Tuning a minibinder against a Caulobacter STAS domain

An arginine, long and positively charged, sits beside a glycine on one helix of the binding site in our target, a STAS domain-containing protein from Caulobacter. The rest of the site mixes hydrophobic and polar residues on helices and loops. All structures and binding effects described here are computed, and none has been measured.

Target sequence: MSGELESSVIQFSDNVTISNISDARDILLDAFESNNSITIEIAGLEEADLTFIQLIESARRSAAESNRSIQLREPAQGAVLQVLQRGGFLDPDDRDRMNFWLQGATEQ

Starting minibinder, 69 residues: SKELEKEGLRVFLDVLYQIGGIGAVRNPELFLKKLEEKLKEVKPENREKIKEIAIKYYKKLIEILKPFQ

Predicted starting complex, target first:
Amino acid sequence: MSGELESSVIQFSDNVTISNISDARDILLDAFESNNSITIEIAGLEEADLTFIQLIESARRSAAESNRSIQLREPAQGAVLQVLQRGGFLDPDDRDRMNFWLQGATEQ
Amino acid sequence: SKELEKEGLRVFLDVLYQIGGIGAVRNPELFLKKLEEKLKEVKPENREKIKEIAIKYYKKLIEILKPFQ
Repeated sequence: MSGELESSVIQFSDNVTISNISDARDILLDAFESNNSITIEIAGLEEADLTFIQLIESARRSAAESNRSIQLREPAQGAVLQVLQRGGFLDPDDRDRMNFWLQGATEQ
Repeated sequence: SKELEKEGLRVFLDVLYQIGGIGAVRNPELFLKKLEEKLKEVKPENREKIKEIAIKYYKKLIEILKPFQ
């Protein structure tokens, strides 16, 4: 095992909506019990609603308040990006949110 | 009915989209104010039931997010 700090990687796939959001919440809580830094992979999400965005945003704020972090492996795309755009989350003046969700990927 | 449940969920999500961010979770008064405005677009005979359903989903979201508060 390498001597690198082990970060938890969470993969969300298929769908995360209000109907199953409690499972996603529990996965995040469990990960934060063992890790100070969490990486989320969302490339496999085919369906998401606004409650997924709310969950991630709330987790991100909570982590920051306790000297923890959450980040995306890759920029938001597909269904997640569409929800972000529709919800007005991609405000250029909100640099922290833009960096978190897009990571400079507007050129891609 | 199932059709009213679907409309109520859509109304809930539309109100959340209008507020954006985590503001709705931290400000129930704002959610209810925006919900009342949105309900004007709903058929009058369905407004009470749609409001009940939207509030149900809002309460569920608050409970889901509670550990991160």

Each design adds mutations to the template, meaning the best design so far, beginning with this starting sequence.

What is the expected affinity change for the R26D design? An increase. In the template, binder loop residue R26 lies close to target R61, one positive charge near another. Aspartate forms a salt bridge with R61 instead, and binder Q69 gains a hydrogen bond to the same arginine. Trading repulsion for attraction probably explains the gain in this setting. This design becomes the template.

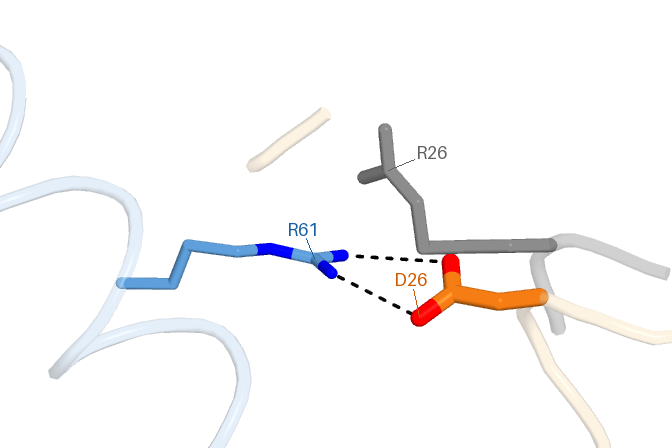
R26D beside target R61, with the old side chain in gray, the new one in orange and the target residue in blue. These views use one predicted model apiece and draw its polar contacts as dashes; the discussion ignores those that don't recur across predictions.

Does Y17R/K60S/P67K weaken the interaction between binder and target? Yes, it is predicted to weaken it greatly. Y17, on binder helix 1, rests against target L50, V83, R86 and G87. Arginine keeps only L50 and R86, and the salt bridge from binder D14 to target R86 disappears. On helix 3, S60 gives up a faint contact with target I18, while K67 reaches target R25 as well as L29. Losing the ring and placing positive charges near target arginines may both hurt. The template stays.

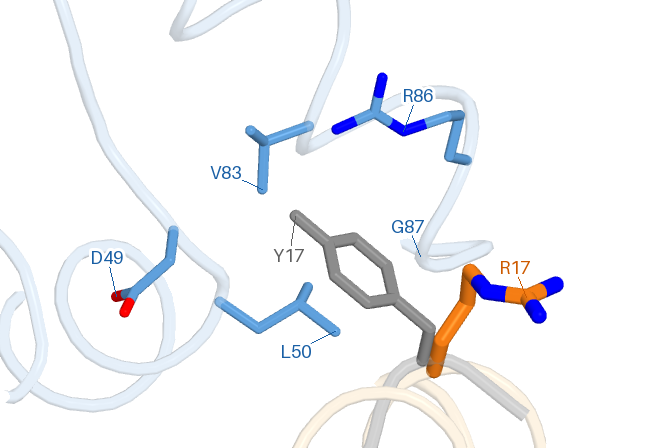
Y17R among target L50, V83, R86 and G87.

In which direction does L9I/P67Q shift affinity? Downward; predicted affinity drops. On binder helix 1, L9 packs against target I18, which isoleucine only grazes. Binder Q67 exchanges proline's contact with target L29 for a hydrogen bond to target R25, and binder D26 and Q69 lose their links to target R61. The new contacts apparently fail to repay these losses, though neither mutation can be blamed alone. Both are dropped.

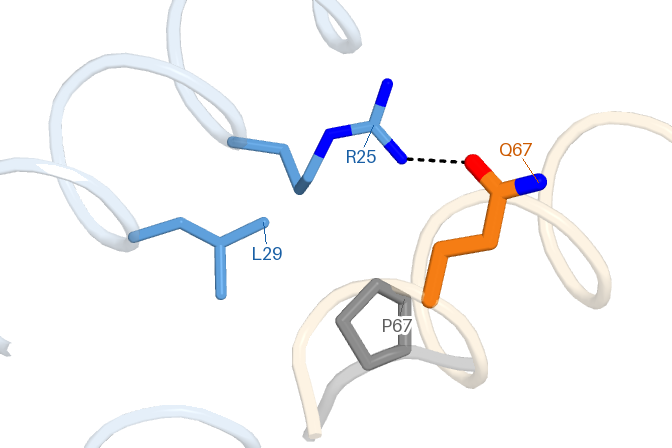
P67Q near target R25 and L29.

Good or bad for binding: G20A/G21M? Good, according to the prediction. These glycines on binder helix 1 only skim the target around G87 and F89. Alanine now settles against F89 and methionine against G87, plausibly filling space that glycine leaves empty. The gain comes even though binder D26 and Q69 let go of target R61. Both mutations join R26D in the template.

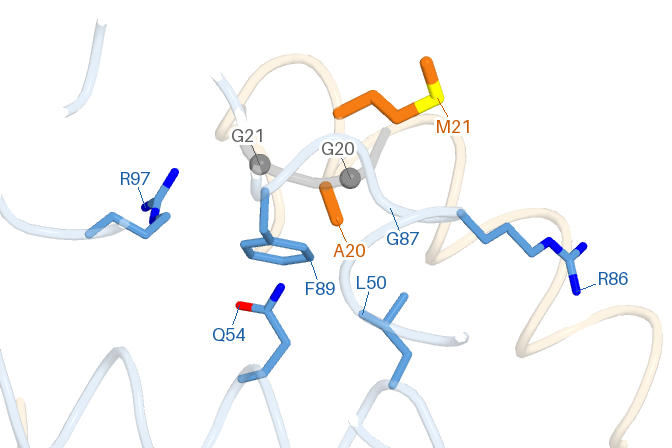
G20A and G21M with target residues including R86, G87 and F89.

After L61H/I64Q/L65W, does the binder hold the target more or less tightly? Far less tightly, as modelled. All three positions lie on binder helix 3. H61 retains target T51 and adds Q54, and Q64 hydrogen bonds to target S22 and R25. W65 keeps target Q54 but loses leucine's contact with L55. Polar or bulky replacements seem to suit this aliphatic face of the binder poorly, even when they add contacts. The template is unchanged.

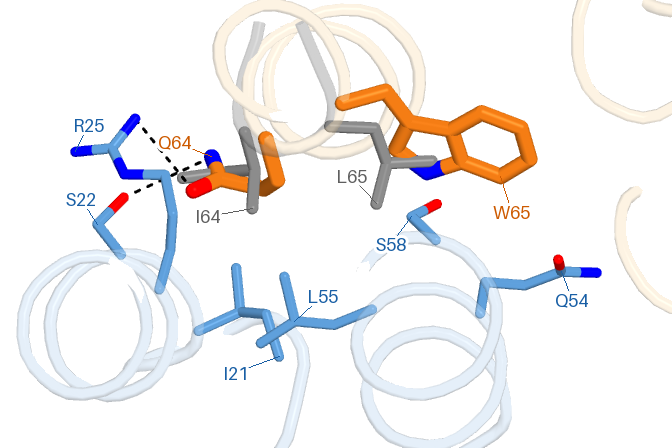
I64Q and L65W facing target I21, S22, R25, Q54 and L55.

If Y17M/M21N/L65Q were built, would it beat the template at binding? Probably not; it is predicted to fall far short. Binder M17 loses the tyrosine's contacts with target V83 and G87, and binder D14 loses its salt bridge to target R86. Binder N21 hydrogen bonds to the backbone of target G87, while binder Q65 trades packing on target Q54 and L55 for hydrogen bonds to Q54 and S58. These bonds appear to be poor compensation for lost hydrophobic packing. None of the mutations is kept.

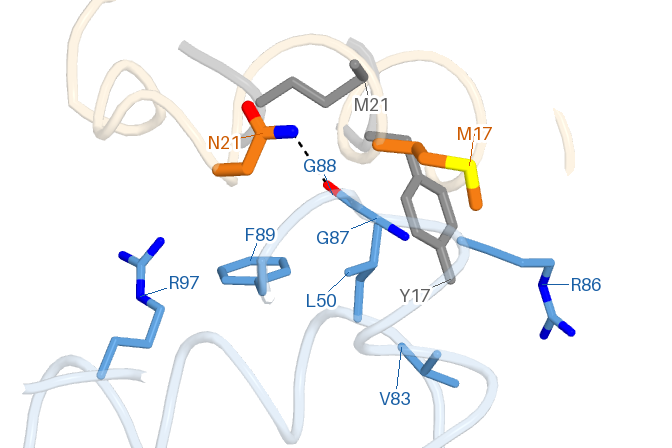
Y17M and M21N with target L50, V83, R86, G87, F89 and R97.

What affinity change is expected for L61T/L65F/P67E? A large decrease. The shorter binder T61 scarcely reaches target T51, although F65 preserves contact with target Q54 and L55. Binder E67 lies against target R25 in place of L29, and binder I64 loses target S22. Looser seating of helix 3 is a plausible cause, but the individual effects cannot be separated. The template stands.

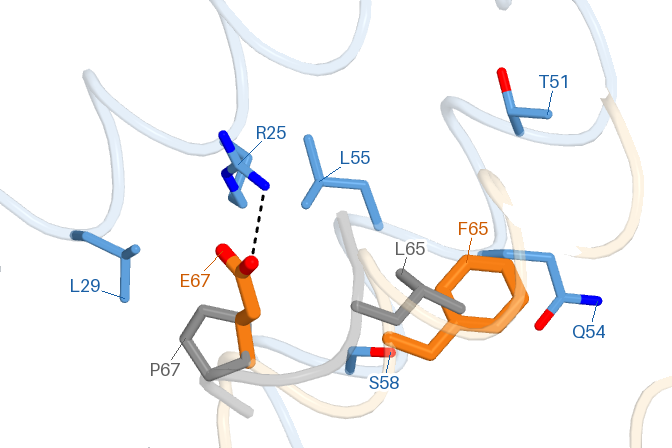
L65F and P67E near target R25, L29, Q54 and L55.

Does L9D weaken the interaction? No, the computed interaction is essentially unaffected. In this template, binder L9 only brushes target I18, and aspartate does the same, while binder F12 picks up contact with I18. Position 9 seems peripheral enough here to tolerate a charge. The template keeps its leucine.

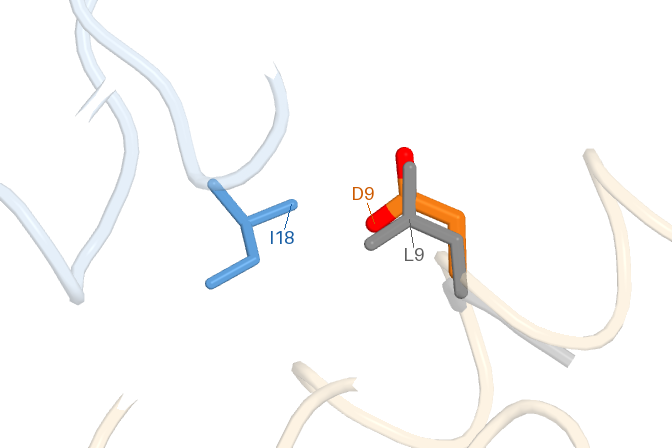
L9D beside target I18.

Which way does F68H move affinity for the target? Downward, and steeply, in the prediction. F68, near the end of binder helix 3, nestles among target L29, L55, S58, A59 and S62. Histidine finds no lasting contact there, and binder L65 and P67 also lose their hold on target L55 and L29, respectively. This single mutation suggests that the hydrophobic phenyl ring anchors the end of the helix in a way that a smaller, more polar ring cannot. F68 stays.

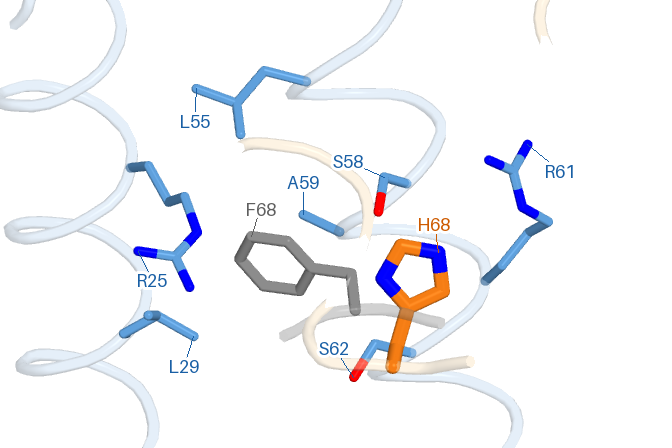
F68H with target L29, L55, S58, A59 and S62.

Is L61S/L65M/F68K good or bad for binding? Very bad, by prediction. Binder K68 leaves the phenylalanine's pocket and lies against target R25, a like charge. Binder M65 loses target L55, binder S61 hardly meets target T51, and binder P67 comes away from target L29. Helix 3 thus sheds much of its packing, and repulsion may add to the cost. The design is set aside.

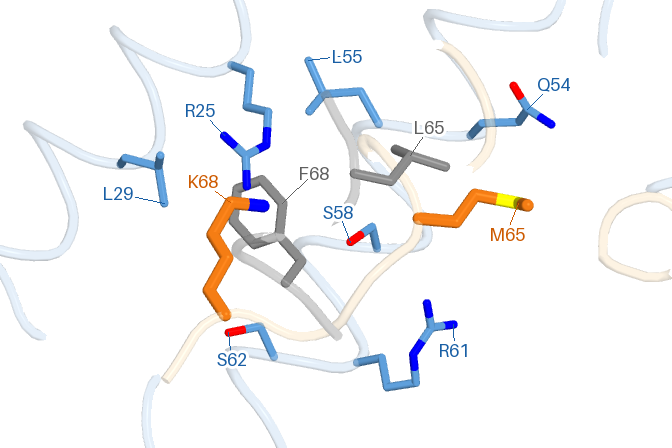
F68K and L65M near target R25, L29, Q54 and L55.

After M21Y, is the target bound more or less tightly? Apparently neither; modelled binding looks unchanged. On binder helix 1, tyrosine exchanges methionine's contact with target G87 for G88 and F89, and gains a backbone hydrogen bond with target R97. The two arrangements seem to be worth about the same, and the template retains M21.

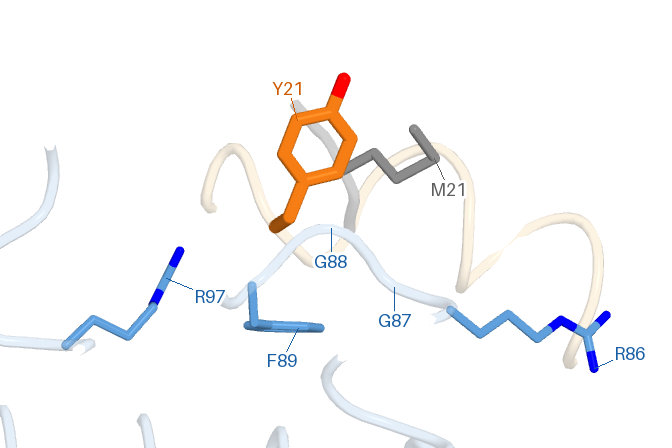
M21Y alongside target G87, G88, F89 and R97.

Assuming D26R/Y57A/I64A were built, would it bind better than the template? Most likely yes, the prediction says. Binder D26 has no stable target contact in this template, and the restored arginine hydrogen bonds to target S58. On helix 3, A57 nearly loses target I18, while A64 keeps target I21 but gives up S22 and R25. Meanwhile, binder L9 and F12 gain packing against target I18, and binder K60 against target I21. Smaller side chains may let their neighbours settle closer, but no single mutation can take the credit. All three enter the template, undoing R26D.

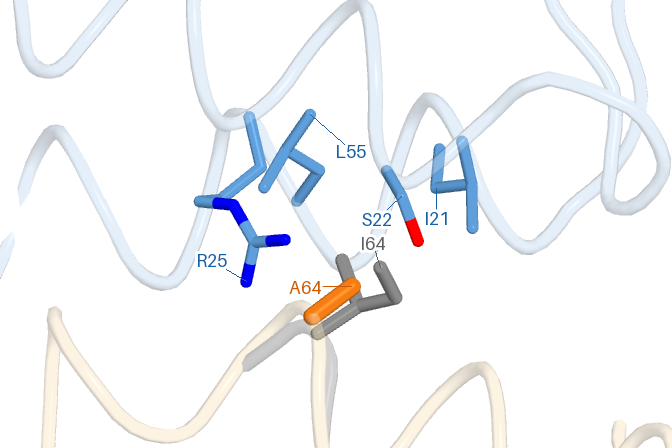
I64A facing target I21, S22, R25 and L55.

What is the expected affinity change for K40E/N46D? None to speak of. Position 40 on binder helix 2 and position 46 on helix 3 make no persistent contact with the target before or after mutation, which probably explains why the added negative charge matters little. Neither mutation is carried forward.

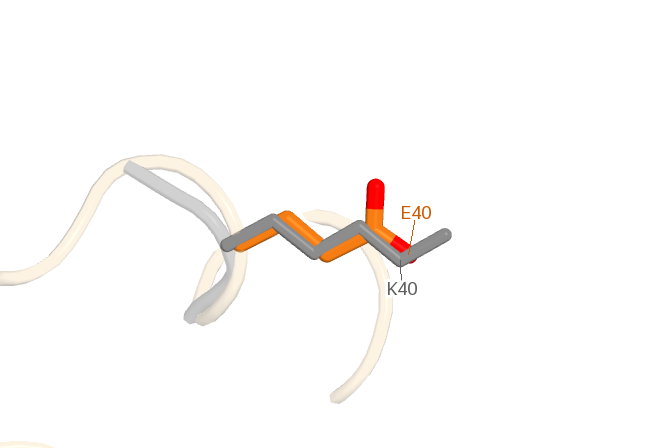
K40E, with no target residue close enough to be drawn.

Does K6E/Q18E weaken the binder's hold on the target? No, predicted binding stays about level. Both positions belong to binder helix 1, yet neither the old nor the new side chains engage the target steadily. Lying on an interface helix does not by itself put a residue in the interface. The template remains as it is.

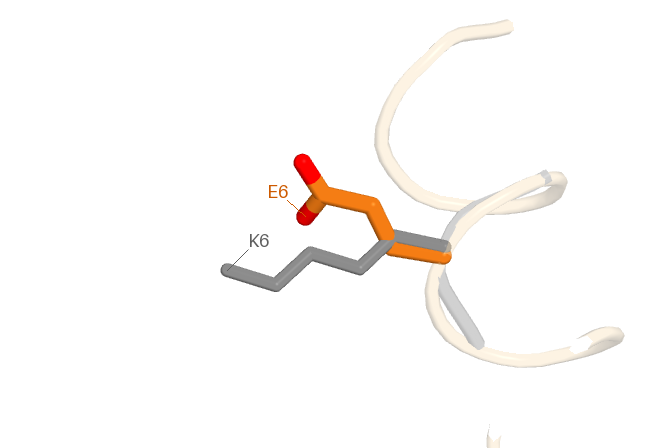
K6E, with no target residue within drawing distance.

In which direction does Y17F/L65A/F68I shift affinity? Downward; affinity is expected to drop. Binder F17 preserves the tyrosine's contacts with target L50, V83, R86 and G87. Binder A65 loses packing against target Q54 and L55, making a backbone hydrogen bond with S58 instead. Binder I68 touches target L29, F32 and A59 and adds backbone hydrogen bonds, but no longer reaches L55. Binder R26 also loses its bond to target S58. The contacts point toward helix 3 as the source of the loss, without isolating a mutation. The template is retained.

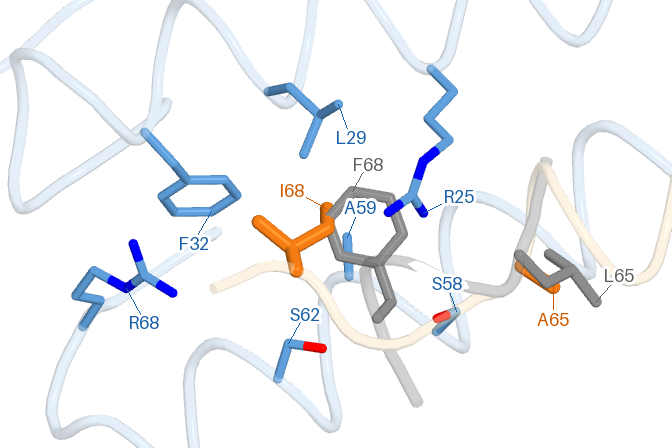
F68I and L65A with target L29, F32, S58, A59 and S62.

Good or bad for binding: L16R/F68L? Bad, with a large predicted loss. On binder helix 1, L16 sits against target L50, which arginine only grazes. Binder L68 keeps target L29, S58 and A59 but misses L55 and S62, and binder K60 and A64 both lose target I21. A charge beside a hydrophobic patch and an underfilled pocket may each contribute. Neither mutation is kept.

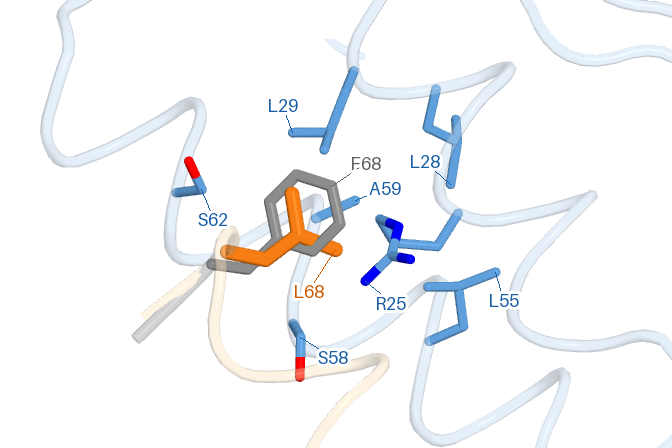
F68L among target L29, L55, S58, A59 and S62.

The best design overall carries G20A/G21M/Y57A/I64A relative to the start, with position 26 back at arginine. It is predicted to bind far better than the starting design, and its interface is modelled with confidence.

Final sequence: SKELEKEGLRVFLDVLYQIAMIGAVRNPELFLKKLEEKLKEVKPENREKIKEIAIKAYKKLIEALKPFQ

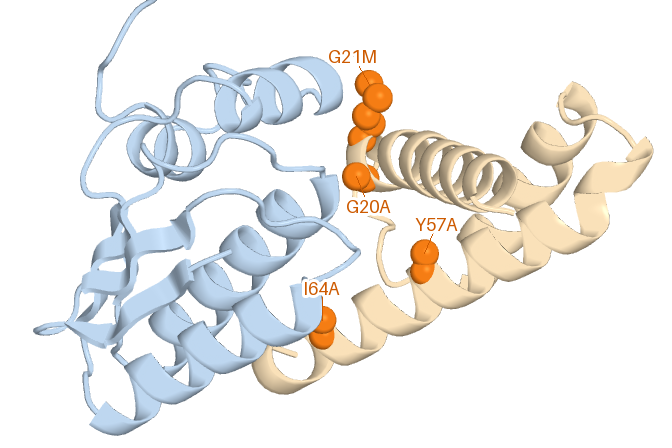
The final complex, with the target in pale blue, the binder in pale orange and side chains that differ from the start as orange spheres.

The predictions favor a binder that presents hydrophobic side chains from helices 1 and 3. The clearest preference is phenylalanine at binder position 68, against target L29, L55, S58, A59 and S62. Designs with combined mutations also support leucines at binder positions 61 and 65 for target T51, Q54 and L55, and proline at 67 for target L29. On helix 1, they point to leucine at 16 for target L50 and an aromatic ring at 17 for target L50, V83, R86 and G87, with binder D14 pairing with R86.

Around this core, the predictions favor alanine at binder position 20 together with methionine or tyrosine at 21, and alanines at 57 and 64 together with arginine at 26. The preferred charge at 26 appears to depend on its surroundings, while acidic residues at 6, 9, 18, 40 and 46 make little difference where tried. The predictions argue against polar or smaller replacements at binder positions 16, 61, 65 and 68, against removing the ring at 17, and against giving up this core's hydrophobic packing in exchange for hydrogen bonds.